# Fitting a nanobody to cytidine deaminase

This site on a Pseudomonadota cytidine deaminase posed a mixed chemical problem. Nonpolar side chains lay beside acidic ones and exposed backbone, so a binder had to cover greasy surface while compensating polar groups for any water it displaced.

Target sequence: MSIRFRGGTTVPTKPKKTGISTPTVDSELFDCAKRACKNSYAPYSRFRVGAAVRAASGKIYTGTNVENIAYPLGTCAEAGAIAAARVAEGGNLVLVDVAVYAEAGDAQHVPCTPCGGCRQRILEFGKNVRVQFFGTDLCCHEVTSGDLLPFSFEFDSKAEQ

Starting nanobody sequence: QVQLQESGGGLVQPGGSLRLSCAASGSTSGIEVMGWYRQDPGKGRELVALINSFGITIYAGSVKGRFTISRDNAKNTVYLEMSSLKPEDTAVYYCNAKKRLGLRRADRFWGQGTQVTVSS

The predicted pose of the binder on its target:
């Protein structure tokens, strides 16, 4: 068994810059997500989620969470938004932006990030999709799909020829 | 580098109303969250209400339904409409602004405080 080494070069100690600064809130995308959120089907949790995605075409598509009495069969808002985008854009779909918005049962905003499953669904369209959400600090956070799910599920389905 | 100027405090009877204002000046670019905290003498500051630039709000449970926060982004000004005031609302009210400087870095700025007194 062979172990490869770096040729003895000293690794720089300076932290790698994230490349992400204070984001500008995508108000149009969040407005779409908020409006979609009103159509959520969440009778079991009362946690309503709306998602909006922007395709490279500039068009915006939306989705909501759709719960089920068999809880594992519920679908997240992002999955609905991506499905709508795929139907409308066809094989030419390129996702560029995602926004997620959630409300409690009293229509008050609650912090919401994509769940782990939906981080993988977004990542399917590349590691550079820009994702925005508001955190518990009420600040807008913007991260890439790749930063949202480090060490994501991957495999190479192609031959290594 | 951000200055916060509060106004609107005073003395009011129980059940009365007041409107607080806080204007931000100086290096206001990047202020994401503004709001109000209040403090009794010798105690820590407690959250009253927050609002972000998109209009999302958070309220302390003790004021929800009685207080309304709003924000004018163009004027960098936040307002607190206080109604159905109780003696327990008596405190110094401090304006706060959160300016984000990077991914996980932020500065907080405080006003000098304005006294609200609810007394018979």
């Amino acid at each position: 068994m062979s172990i490869r080494f770096r040729g003895g070069t000293t690794v720089p100690t300076k932290p790698k810059k994230t490349g992400i600064s204070t984001p500008t809130v995508d108000s149009e995308l969040f407005d779409c997500a908020k409006r979609a959120c009103k159509n959520s089907y969440a009778p079991y949790s009362r946690f309503r989620v709306g998602a909006a995605v922007r395709a490279a075409s500039g068009k915006i598509y939306t989705g909501t969470n759709v719960e089920n009495i068999a809880y594992p069969l519920g679908t997240c808002a992002e999955a609905g938004a991506i499905a709508a985008a795929r139907v409308a854009e066809g094989g030419n779909l390129v996702l560029v932006d995602v926004a997620v918005y959630a409300e409690a049962g009293d229509a008050q905003h609650v912090p919401c990030t994509p769940c782990g499953g939906c981080r993988q669904r977004i990542l399917e369209f590349g590691k550079n999709v820009r994702v925005q959400f508001f955190g518990t600090d009420l600040c807008c956070h913007e991260v890439t799909s790749g930063d949202l799910l480090p060490f994501s599920f991957e495999f190479d389905s192609k031959a290594e020829q | 580098q951000v200055q916060l100027q509060e106004s609107g405090g005073g003395l009011v009877q129980p059940g009365g109303s007041l409107r607080l204002s806080c204007a931000a000046s100086g290096s206001t670019s990047g202020i994401e969250v503004m709001g109000w905290y209040r403090q009794d003498p010798g105690k820590g500051r407690e959250l009253v209400a927050l609002i972000n630039s998109f209009g999302i709000t958070i309220y302390a449970g003790s004021v929800k339904g009685r207080f309304t926060i709003s924000r004018d982004n163009a004027k960098n000004t936040v307002y607190l409409e206080m109604s159905s005031l109780k003696p327990e609302d008596t405190a110094v009210y401090y304006c706060n602004a959160k300016k984000r400087l990077g991914l996980r870095r932020a500065d907080r700025f405080w006003g000098q405080g304005t006294q609200v007194t609810v007394s018979s």

All structures and outcomes were computed, and none was checked by experiment. Numbering runs sequentially along each chain, not by an antibody scheme. Each trial applied script-chosen replacements to the incumbent, the best design so far.

## Trial 1: L to Q at position 50, S to K at 53, R to S at 100, G to R at 102

Binder R100 lay against target T22 and C139 and hydrogen-bonded to the C140 backbone, while the other replaced residues only grazed the target. The predicted binding verdict on this set was strongly unfavorable.

No reliable pose emerged. Losing the arginine may have mattered, but its effect was not isolated.

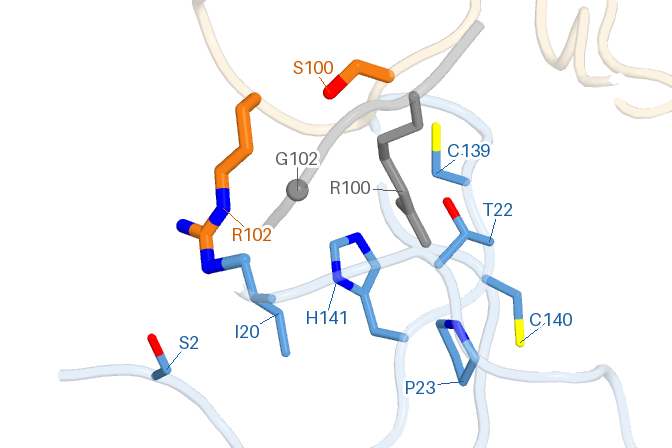
Binder R to S at position 100 and G to R at 102 near target T22 and C140, with old side chains gray, new ones orange and target residues blue. Each close-up shows one of several predicted models, with close polar atoms joined by dashes; the discussion ignores those that don't recur across predictions.

## Trial 2: E to M at position 32, V to M at 33, K to H at 98, R to V at 100

Binder E32 and R100 hydrogen-bonded to the target's C140 backbone, V33 touched target L138, and K98 formed a salt bridge with target D137. Predicted binding with these replacements worsened sharply.

The variant could not be placed confidently, perhaps because several polar partners vanished together.

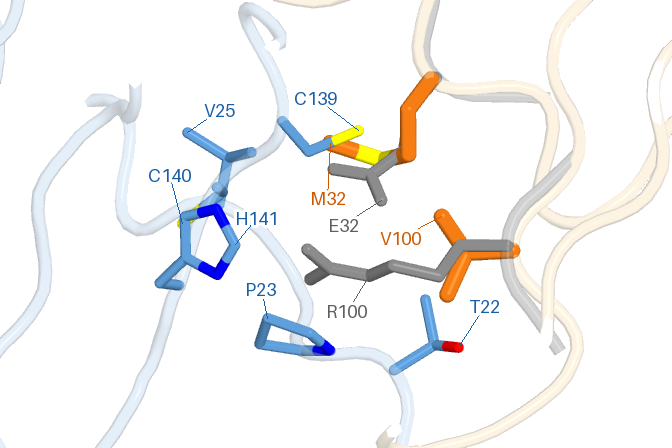
Binder R to V at position 100 and E to M at 32, overlaid on the earlier pose near target C139 and C140.

## Trial 3: N to K at position 52

Binder N52, in CDR2, rested on target L138 and hydrogen-bonded to its backbone. The predicted change in binding with lysine was a large decrease.

There was no dependable pose to inspect. A short amide probably suited a spacing that the long, charged lysine could not match.

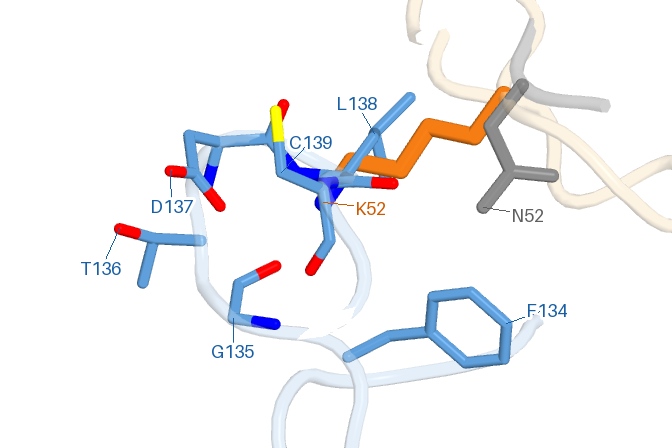
Binder N to K at position 52, overlaid on the earlier pose near target L138.

## Trial 4: I to R at position 58

Binder I58, also in CDR2, leaned on target L138. The arginine variant was predicted to perform better than the incumbent and was carried forward.

R58 kept that contact and added a hydrogen bond to the target's T136 backbone, while binder L50 settled against target L138. Arginine plausibly supplied both a nonpolar stem for packing and a donor with enough reach.

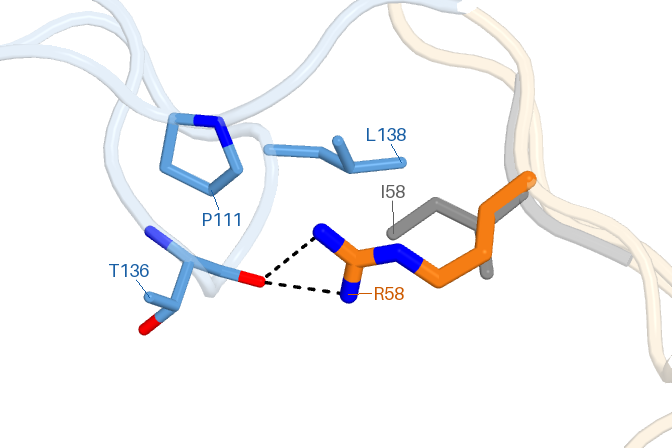
Binder I to R at position 58 beside target T136 and L138.

## Trial 5: E to I at position 32, L to Y at 50, F to L at 54, K to P at 98

Binder F54 sat against target V25, F30, D31 and F134, while binder E32, L50 and K98 lined the target stretch from D137 to C140. With these replacements, modelled binding suffered badly.

No convincing pose remained. Lost aromatic packing, lost polar contacts or proline's backbone constraint could each have contributed.

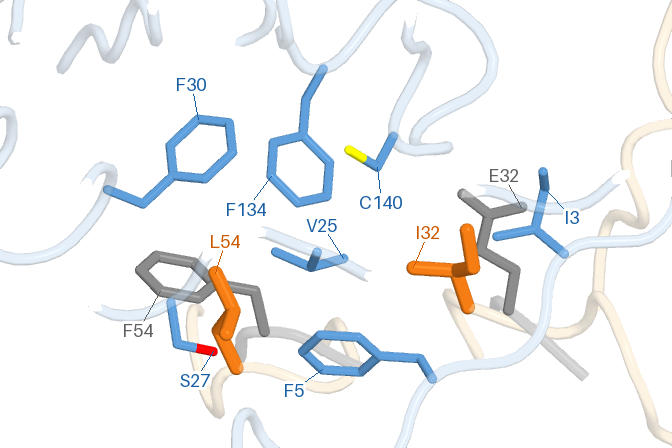
Binder F to L at position 54 and E to I at 32, with target F30, F134 and C140.

## Trial 6: V to A at position 33, F to Y at 54, I to L at 56, A to I at 106

Binder V33 touched target L138, F54 met the patch around target F30, and I56 contacted target Y101, H109 and F134. Binder A106 had no steady partner. This variant outperformed the incumbent in predicted binding, and all four replacements were kept.

Y54 retained aromatic packing and hydrogen-bonded to the side chain and backbone of target D31. I106 reached target C139, L56 kept the same neighbors, and A33 made only light contact. Binder K98 traded its salt bridge with target D137 for packing, and binder K64 lost a hydrogen bond to target Q108. The new hydroxyl and nonpolar contact may have outweighed those losses, though no replacement could be credited alone.

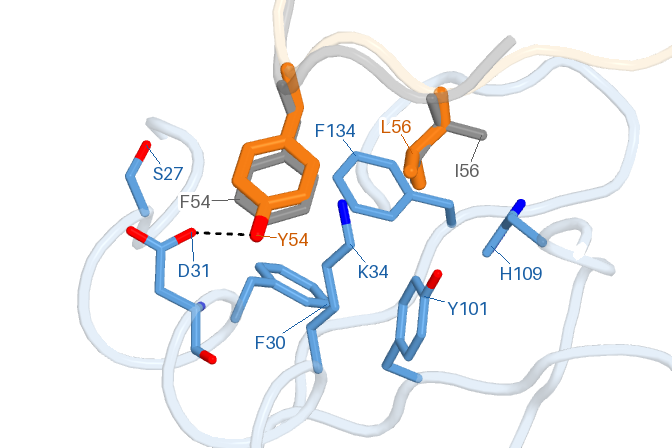
Binder F to Y at position 54 and I to L at 56 among target F30, D31, Y101 and F134.

## Trial 7: Y to V at position 54

Binder Y54 lay against target S27, F30 and F134 and hydrogen-bonded to D31. For valine, the predicted binding verdict was unfavorable.

V54 retained only target F134. Being nonpolar was apparently insufficient without the ring's reach or the hydroxyl.

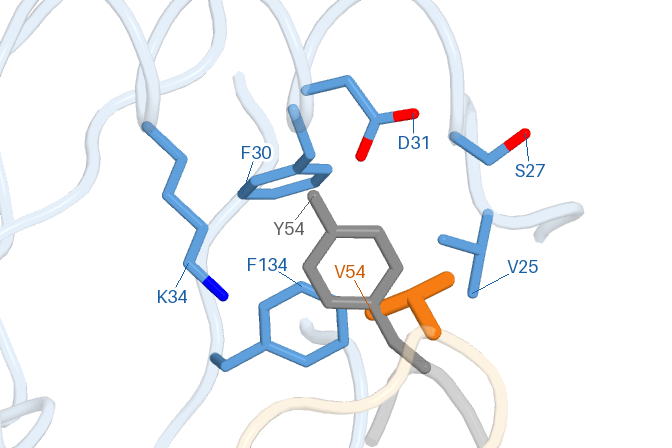
Binder Y to V at position 54 near target F30, D31 and F134.

## Trial 8: A to D at position 33, K to R at 98

Binder A33 brushed target D137, L138 and C139, and binder K98 rested on D137 and C139. Computed binding with this pair worsened greatly.

No trustworthy pose resulted. Aspartate may have been repelled by target D137, although the bulkier arginine could also have interfered.

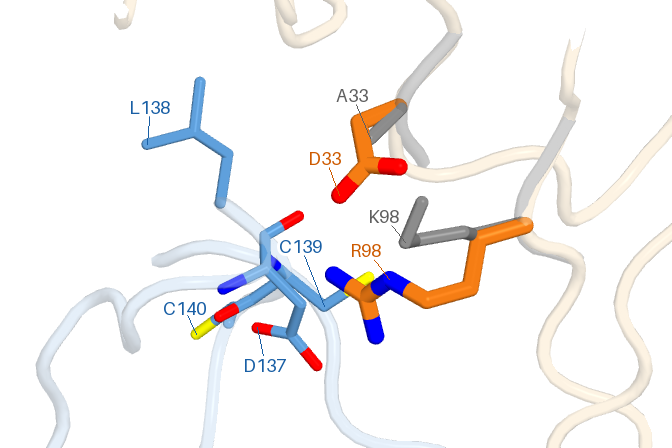
Binder A to D at position 33 and K to R at 98, overlaid on the earlier pose near target D137.

## Trial 9: L to I at position 56, R to T at 100, L to I at 103, I to S at 106

Binder R100 and L103 touched target P23 and hydrogen-bonded to the target backbone at C140 and S21, respectively. Binder L56 met target Y101, H109 and F134, and binder I106 met target C139. The predicted change in binding was a steep decrease.

Placement became uncertain. Since earlier designs had accommodated isoleucine at 56, the CDR3 replacements seemed likelier causes.

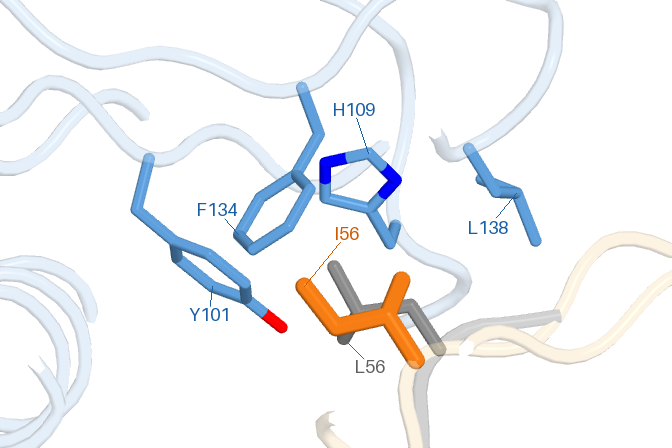
Binder L to I at position 56 near target Y101, H109 and F134.

## Trial 10: K to N at position 98, L to P at 103

Binder K98 contacted target D137 and C139, while binder L103 touched target P23 and shared a backbone hydrogen bond with S21. The variant performed better than the incumbent in the predictions and succeeded it.

N98 hydrogen-bonded to the target's D137 backbone. P103, lacking a backbone NH, nestled against target I20 and S21, and binder Y54 gained target V25. Either the short amide or a stiffer CDR3 might have helped.

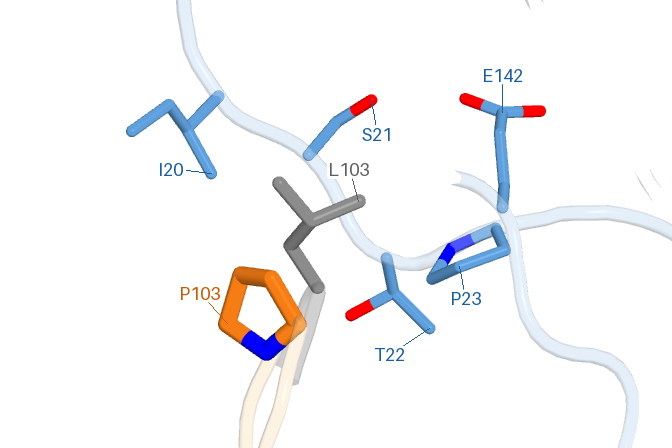
Binder L to P at position 103 beside target I20, S21 and P23.

## Trial 11: A to R at position 33

In this incumbent, binder A33 of CDR1 sat against target L138. With arginine, predicted binding suffered severely.

R33 touched target D137 and L138 without forming a salt bridge, and binder N98 lost its hydrogen bond to the D137 backbone. The long side chain probably crowded its neighbor, despite a seemingly complementary charge.

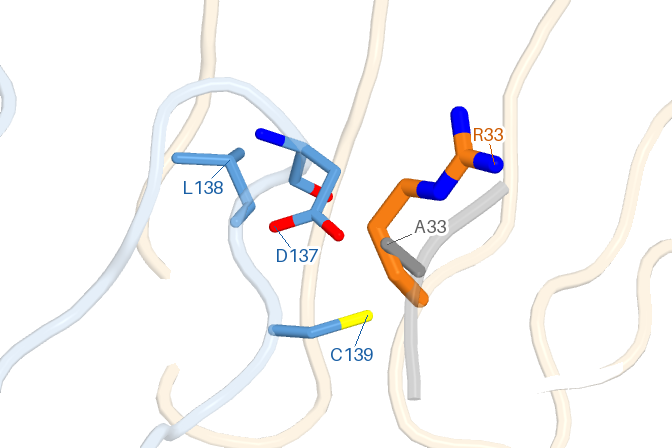
Binder A to R at position 33 near target D137 and L138.

## Trial 12: R to K at position 58

Binder R58 lay along target T136 and L138 and hydrogen-bonded to the T136 backbone. The lysine variant's predicted binding roughly paralleled the incumbent's, and arginine stayed.

K58 kept the hydrogen bond but lost the packing. Together with the earlier isoleucine, this suggested that a long donor mattered more than nonpolar contact here.

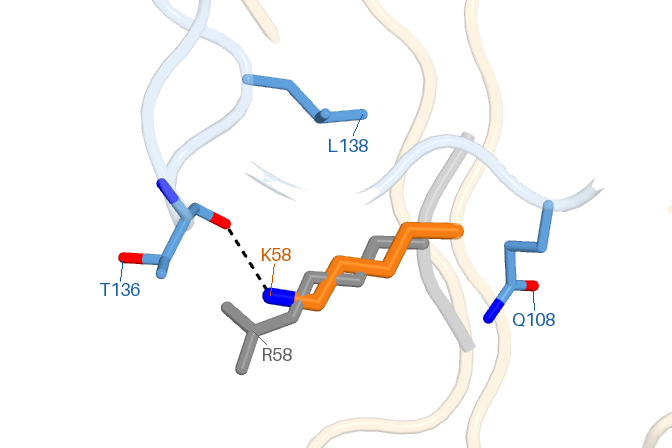
Binder R to K at position 58 near target T136 and L138.

## Trial 13: Y to S at position 54, T to V at 57

Binder Y54 spanned target V25, S27, F30, D31 and F134, whereas binder T57 merely skimmed target H109 and L138. The computed binding verdict on this pair was very unfavorable.

S54 held no steady contact, V57 remained peripheral, the pose shifted, and binder L56 lost target Y101. Removing the ring was the likelier cause, consistent with the earlier valine at 54.

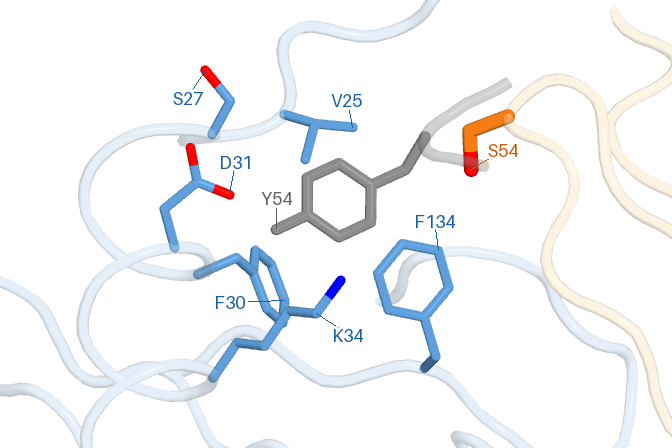
Binder Y to S at position 54 near target F30, D31 and F134.

## Trial 14: I to Y at position 51, R to K at 104

Binder I51 scarcely reached target L138, and binder R104 formed a salt bridge with target D147. Predicted binding with these replacements held about level, and neither was adopted.

Y51 stayed marginal and K104 preserved the salt bridge, suggesting that either positive side chain could serve.

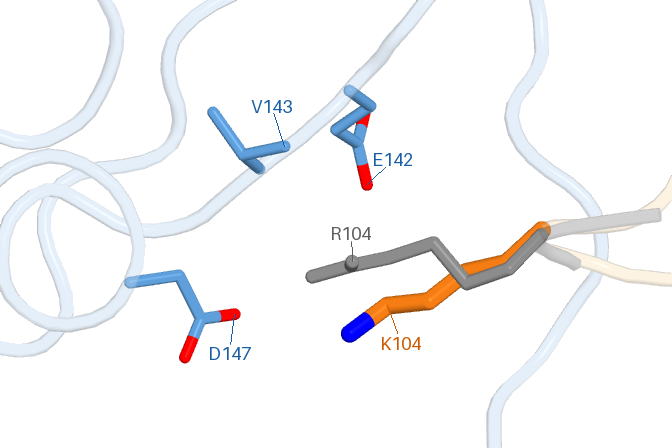
Binder R to K at position 104 near target D147.

## Trial 15: Y to K at position 54, I to A at 106

Binder Y54 covered the patch around target F30 and hydrogen-bonded to D31, while binder I106 touched target C139. The expected change in binding was a large decrease.

No credible pose was found. Lysine's possible attraction to target D31 apparently could not offset removing the ring and trimming position 106.

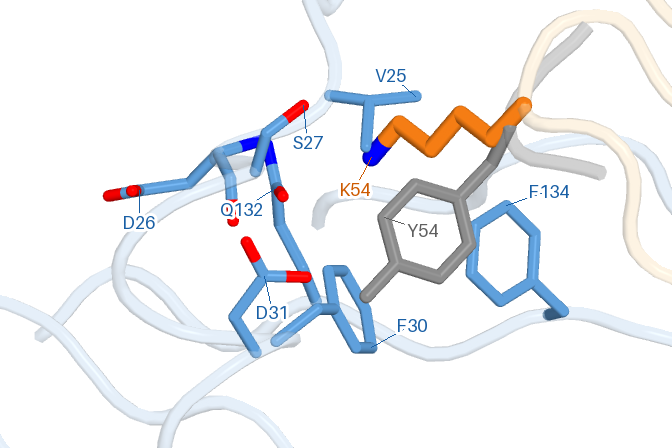
Binder Y to K at position 54, overlaid on the earlier pose near target F30, D31 and F134.

## The resulting design

The best design came from trial 10 and also carried the replacements from trials 4 and 6. It was predicted to bind far better than the start, with moderate confidence in its interface.

Final sequence: QVQLQESGGGLVQPGGSLRLSCAASGSTSGIEAMGWYRQDPGKGRELVALINSYGLTRYAGSVKGRFTISRDNAKNTVYLEMSSLKPEDTAVYYCNANKRLGPRRIDRFWGQGTQVTVSS

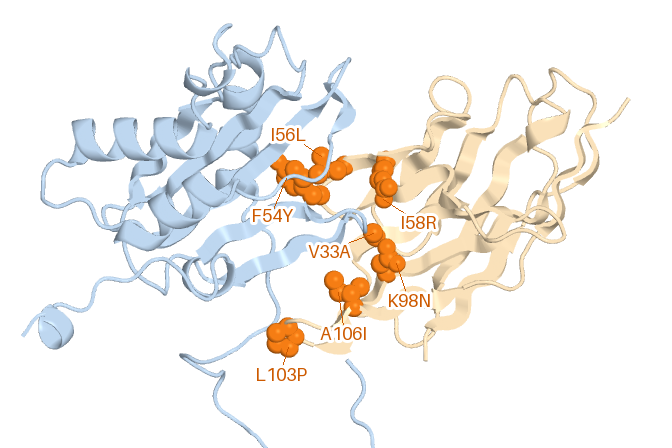
The whole final complex, with the target pale blue, the binder pale orange and side chains differing from the start as orange spheres.

## What this target wants from a binder

The predictions favored an aromatic ring at binder position 54 against target F30 and F134, with tyrosine also satisfying D31. Along the target backbone from T136 to C140, they favored hydrogen-bonding partners of suitable length: short asparagine at binder position 52, and long arginine or lysine at 58.

Binder E32, N98 and R100 extended that network. Nonpolar binder L50, L56, P103 and I106 supplied packing, and a positive residue at 104 met target D147. These roles were less certain because none of those positions was changed alone.

The predictions argued against small or nonaromatic residues at binder position 54, lysine at 52, and bulky or charged residues at 33, where the best design had alanine. Every combination that removed binder R100 also fared much worse.